Nanobody mutations against a DksA/TraR zinc finger protein

The starting design was a 124-residue nanobody (VHH) that sat against a largely helical surface of its target, a zinc finger DksA/TraR C4-type domain-containing protein from Microbacteriaceae. All structures and binding effects here were predicted by computation, and none was measured.

Target sequence: MTGIAERATTTTSLTARQLTALRVHLVSDRERTDGVITQLIGEMDAFVSARRDTSTDDEHDPEGPTLAFERSQSEAMLSQARQHLRDIDGALLRMDEGRYGRCTSCTGEIALGRLQARPQSPLCISCAGRLR

Starting nanobody: QVQLQESGGGLVQPGSSLRLSCAASGFTFSTSSMHWVRQAPGKGPEWVSSISSRGSYTNYATSVKGRFSISRDNPSKTLYLQMNSLRPEDSAVYYCARYRDTSTIIDSLSDAYRGQGTQVTVSS

Residues are numbered sequentially along each chain, not by an antibody scheme. In CDR2, S52 rested on target D34, S53 hydrogen-bonded to target R30 and D34, S56 hydrogen-bonded to target E31, and Y57 lay against target E31 and G35. The backbone of T31 in CDR1 bonded to target R30, while framework W47 covered target G42 and D45. In CDR3, Y99 met target I41, the D101 backbone bonded to target R86, and D107 formed a salt bridge with target R71. This design served as the initial baseline.

The first design combined N59→Q in CDR2 with L109→M in CDR3. N59 had grazed target T38, Q39 and G42, and L109 had no lasting contact. With both in place, predicted binding fell sharply. No reliable pose emerged, so contacts could not explain the loss.

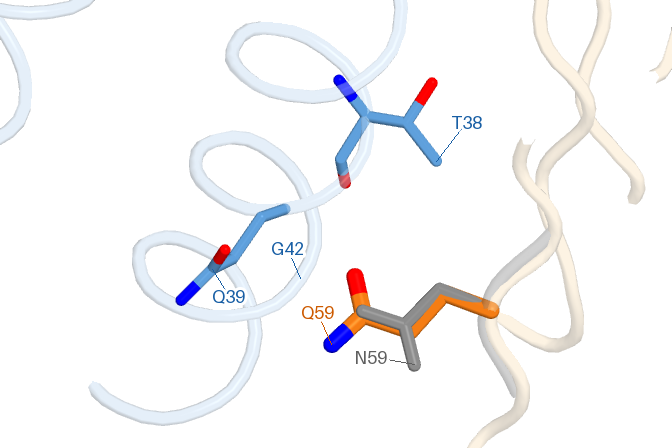
N59→Q overlaid on the earlier pose near target T38, Q39 and G42, with the old side chain gray, the new one orange and target residues blue. The close-ups each come from a single predicted structure, whose polar contacts are dashed; the text follows the consensus of the predictions, so the two can differ.

I106→T and L109→H both changed CDR3, where I106 had brushed target M44 and L109 had no steady partner. The change seemed to hurt predicted binding badly, and the nanobody could not be placed with confidence. Making two hydrophobic side chains more polar may have been costly near the target's methionine.

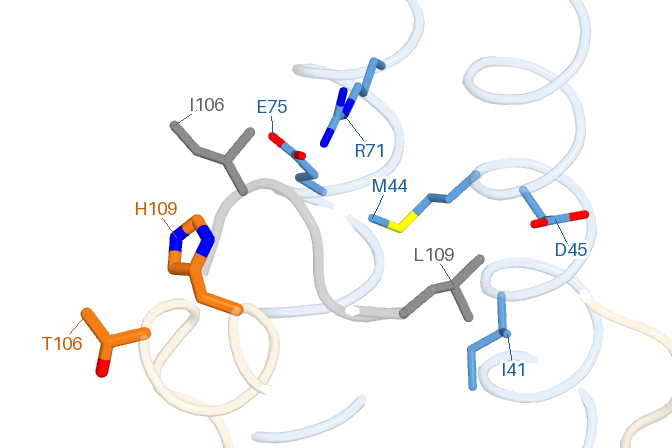
I106→T and L109→H overlaid on the earlier pose near target I41, M44, D45, R71 and E75.

T31→Q and S56→E altered the residues that bonded to target R30 and E31, respectively. The binder bearing them was predicted to engage the target far less tightly than the baseline did. Its placement was uncertain, but a glutamate beside target E31 would plausibly have been repelled.

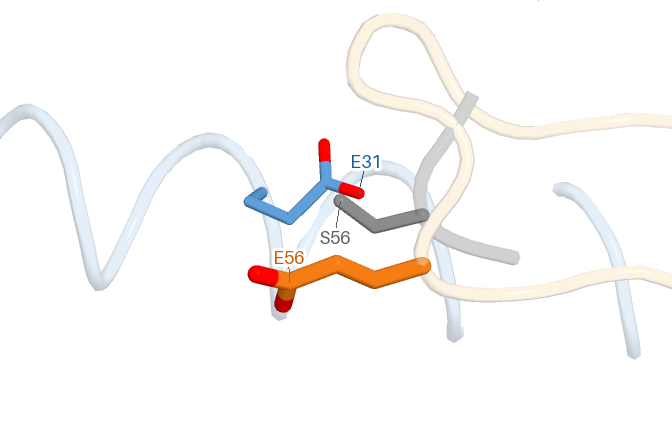
S56→E beside target E31.

R54→L replaced a CDR2 arginine that had only skimmed target V27 and E31. The computed result was tighter binding, and this design became the baseline. L54 lay against target E31 and bonded to it through the backbone. That glutamate also gained hydrogen bonds from binder S52 and the backbones of G55 and S56. Leucine probably helped the loop settle around the carboxylate, which appeared to be worth more than a loosely placed opposite charge.

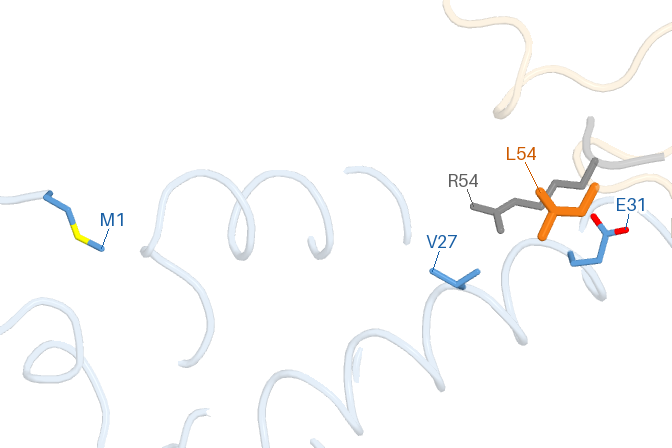
R54→L with target M1, V27 and E31.

G55→Y and S56→Y put aromatic rings on the same loop, at two residues that hydrogen-bonded to target E31. Following these mutations, the binder was expected to bind much less tightly. No dependable pose was found. The turn may have needed glycine's flexibility, or lacked room for the rings.

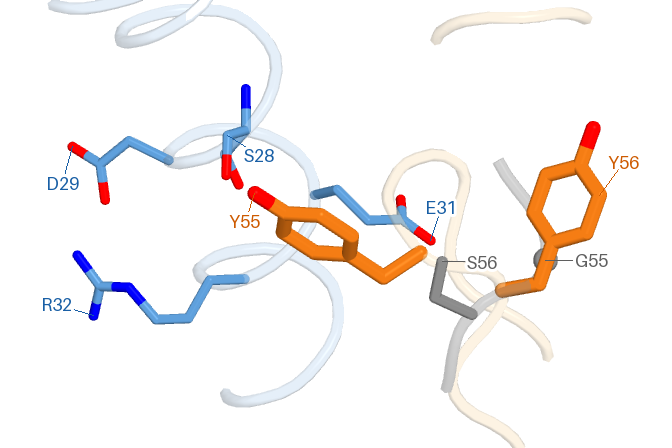
G55→Y and S56→Y overlaid on the earlier pose near target S28, D29, E31 and R32.

The next design paired S53→D with I106→T. S53 had bonded to target R30 and D34, and I106 had rested on target I41 and M44. With these in place, modelled binding dropped steeply, leaving no trustworthy pose. Aspartate may have repelled target D34, and threonine offered less nonpolar surface, but the two effects could not be separated.

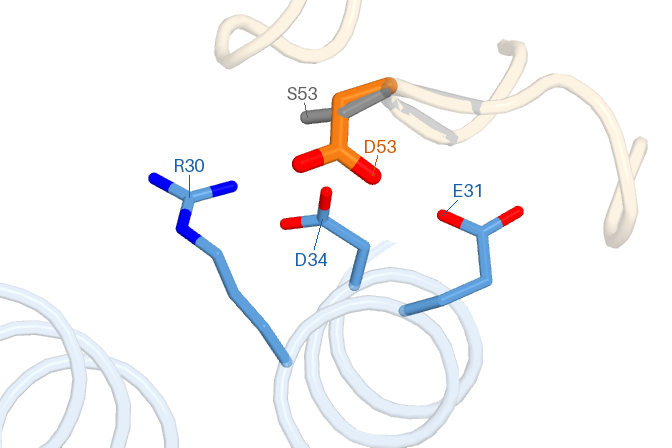
S53→D overlaid on the earlier pose near target R30, E31 and D34.

S50→T changed a CDR2 residue lying against target T38, and R100→D reversed a CDR3 charge that had no regular target contact. The pair seemed to do great harm to predicted binding. Without a credible pose, crowding by the added methyl group and disturbance of CDR3 both remained guesses.

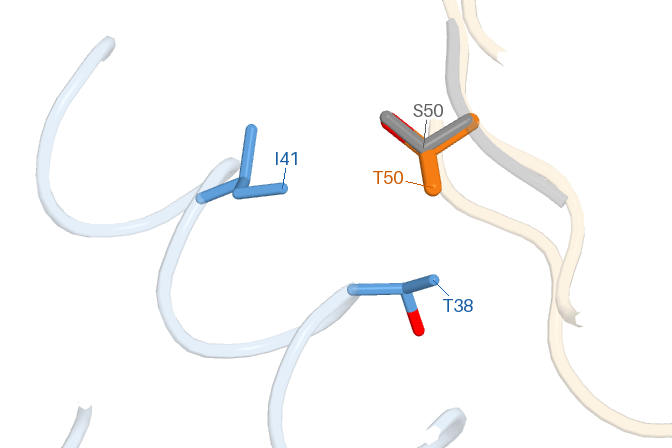
S50→T overlaid on the earlier pose near target T38 and I41.

Y57→A came with I105→L in CDR3. Y57 had covered target E31, R32 and G35, whereas I105 had no stable contact. This binder was predicted to engage the target less tightly than the baseline did. A57 only grazed target E31, G35 and T38, L105 found no steady partner, and binder G55 lost its bond to target E31. The ring had probably both supplied packing and braced the loop.

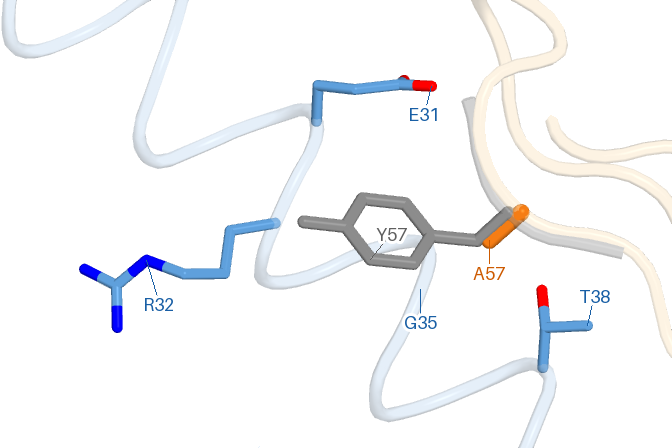
Y57→A with target E31, R32, G35 and T38.

N59→H and Y99→L were made together. In the baseline, N59 had bonded to the backbone of target T38, and Y99 had lightly touched target I41 and R82. Computed binding was far tighter, and both mutations joined L54 in the new baseline. H59 hydrogen-bonded to target T38 and pressed against it and Q39, while L99 settled on target I41. The pose shifted: binder W47 left target I41, but the R100 backbone reached target R82 and I105 met target L40 and M44. Histidine's polar ring and leucine's compact hydrocarbon plausibly fitted the helix better, though neither could be credited alone.

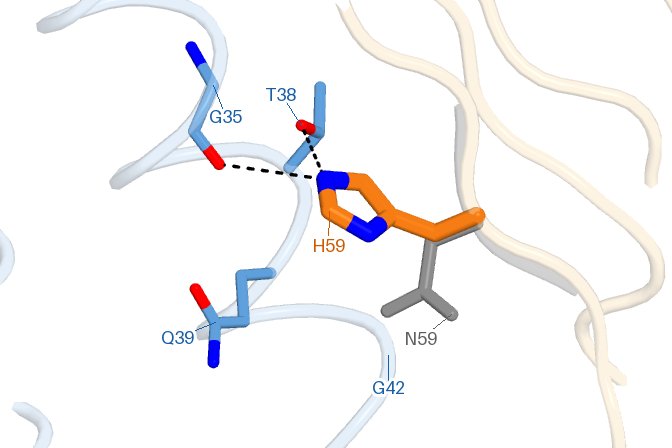
N59→H with target G35, T38, Q39 and G42.

S53→R and Y57→I replaced the serine bonded to target R30 and D34 and the ring lying over target E31, R32 and G35. Following this change, the binder was expected to hold the target far less tightly. It had no well-defined pose. Arginine may have been too long for the serine's place, and isoleucine a poor substitute for a flat ring.

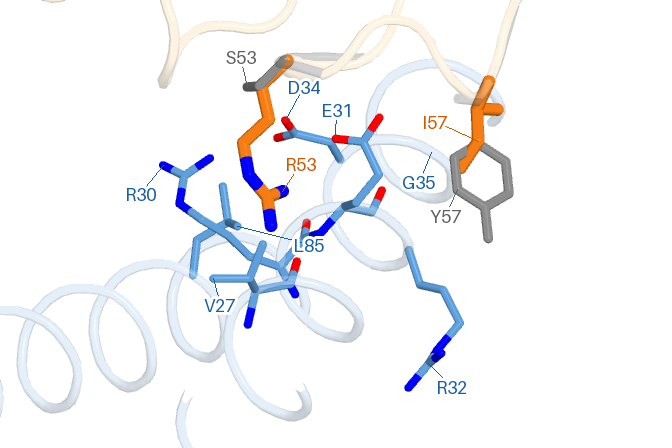
S53→R and Y57→I overlaid on the earlier pose near target R30, E31, R32, D34 and G35.

Y57→Q removed the same ring from target E31, R32 and G35, while I106→F enlarged a residue resting on target M44 and R71. With both in place, predicted binding fell a long way. Q57 retained only target G35, whereas F106 kept the isoleucine's partners and added target V48. The packing lost in CDR2 was the likelier cause, although the phenylalanine could have contributed.

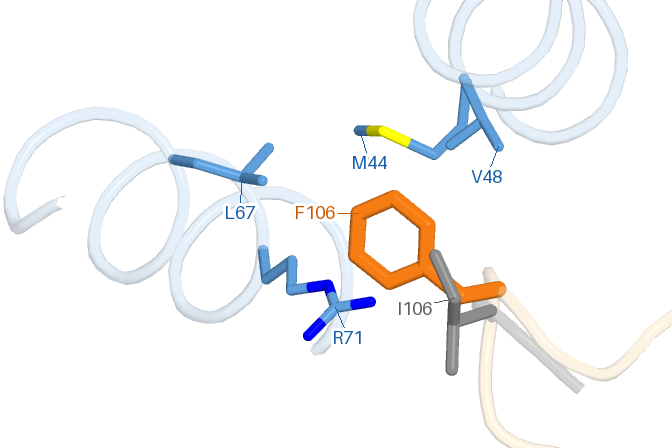
I106→F with target M44, V48, L67 and R71.

T31→A trimmed the CDR1 residue whose backbone bonded to target R30. The change seemed to do essentially nothing to predicted binding and was not carried forward. A31 made the same bond, suggesting that the threonine side chain added little.

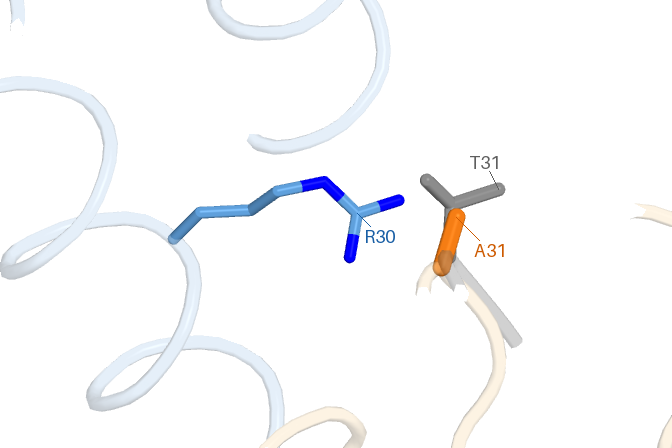
T31→A beside target R30.

T102→V and S103→G changed neighbors in CDR3. T102 had brushed target R82, and the S103 backbone had bonded to it. The binder bearing them was modelled as engaging less tightly than the baseline. V102 still made only glancing contact, and G103 lost the bond. Glycine may have loosened the loop, since even a backbone bond depends on the chain being held in position.

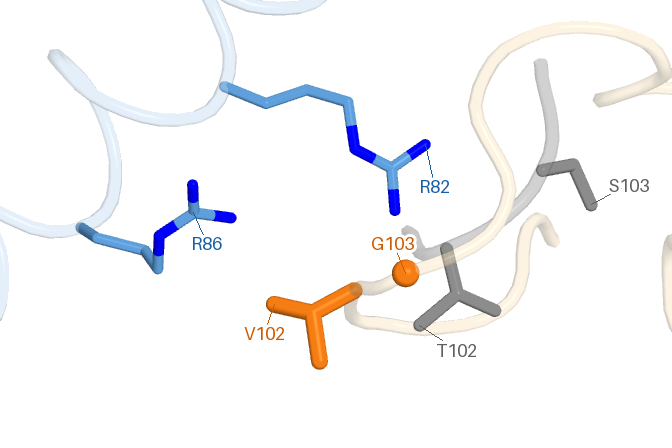
T102→V and S103→G near target R82 and R86, with the old binder overlaid on the new pose.

T31→Y and H35→Q both lay in CDR1, where the T31 backbone had bonded to target R30 and H35 had just reached target T38. The computation gave much weaker binding. Y31 kept its bond, but Q35 had no consistent contact. Binder W47 also lost target D45, S103 lost target R82, and I105 lost target L40. Such scattered losses suggested a change in how the nanobody was seated, which either mutation could have caused.

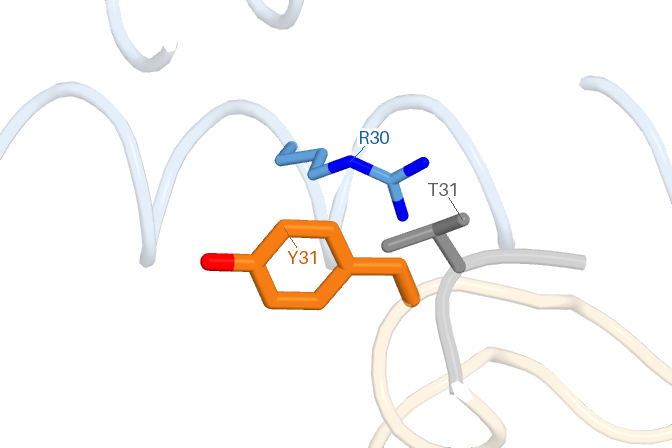
T31→Y beside target R30.

S50→H and S108→L enlarged two serines, the first lying against target T38 and the second, in CDR3, skimming target I41 and R82. Following these mutations, far weaker binding was expected, and no pose was convincing. As with threonine earlier, position 50 may have lacked room, though neither substitution was tested alone.

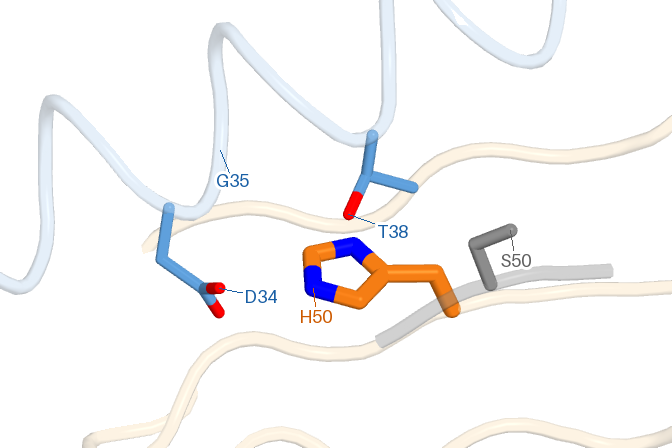
S50→H with target D34, G35 and T38.

T31→E was combined with S108→V. T31 had made its backbone bond to target R30, and S108 had faintly touched target I41 and R82. With the pair in place, predicted binding fell. The nanobody took a different pose, in which its new glutamate had no steady contact and V108 lay on target T20 and V24. The contacts did not reveal which mutation drove the move.

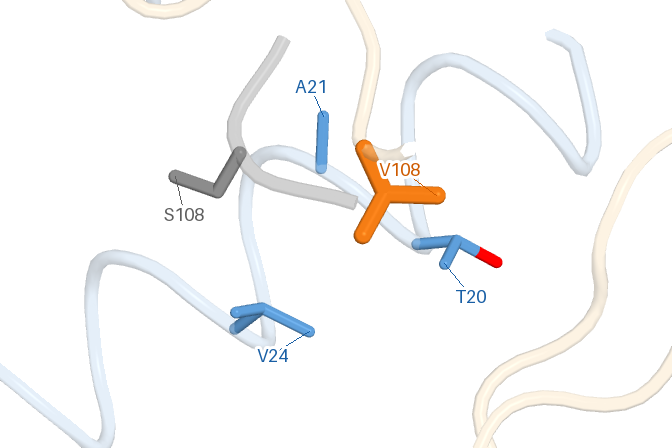
S108→V near target T20, A21 and V24, with the old binder overlaid on the new pose.

The best design overall carried R54→L, N59→H and Y99→L. It was predicted to bind far better than the start, and its interface was modelled with confidence.

Final nanobody: QVQLQESGGGLVQPGSSLRLSCAASGFTFSTSSMHWVRQAPGKGPEWVSSISSLGSYTHYATSVKGRFSISRDNPSKTLYLQMNSLRPEDSAVYYCARLRDTSTIIDSLSDAYRGQGTQVTVSS

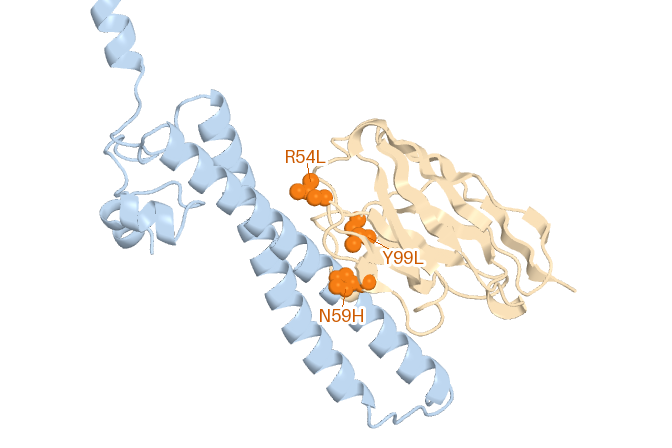
The whole final complex, with the target pale blue, the binder pale orange and the side chains changed by R54→L, N59→H and Y99→L as orange spheres.

The predictions favored a binder that met the target's charged R30, E31 and D34 with neutral hydrogen-bonding groups. Serines at binder positions 52, 53 and 56, leucine at 54 and glycine at 55 supplied these through side chains and backbone, with the Y57 ring packed alongside. Further along the helix, the preferred design set a small S50 and a polar H59 ring against target T38. Hydrophobic side chains carried much of the rest: W47 on target G42 and D45, L99 on target I41, I105 and I106 around target M44, and L109 against target D45. The backbone of binder residues 100, 101 and 103 held target R82, and position 31 reached target R30 with either threonine or alanine.

The predictions disfavored designs with charge at binder positions 53 or 56, added bulk at 50, 55 or 56, loss of the ring at 57, glycine at 103 or threonine at 106. Each of these cautions came from paired mutations, with the most consistent support for keeping Y57.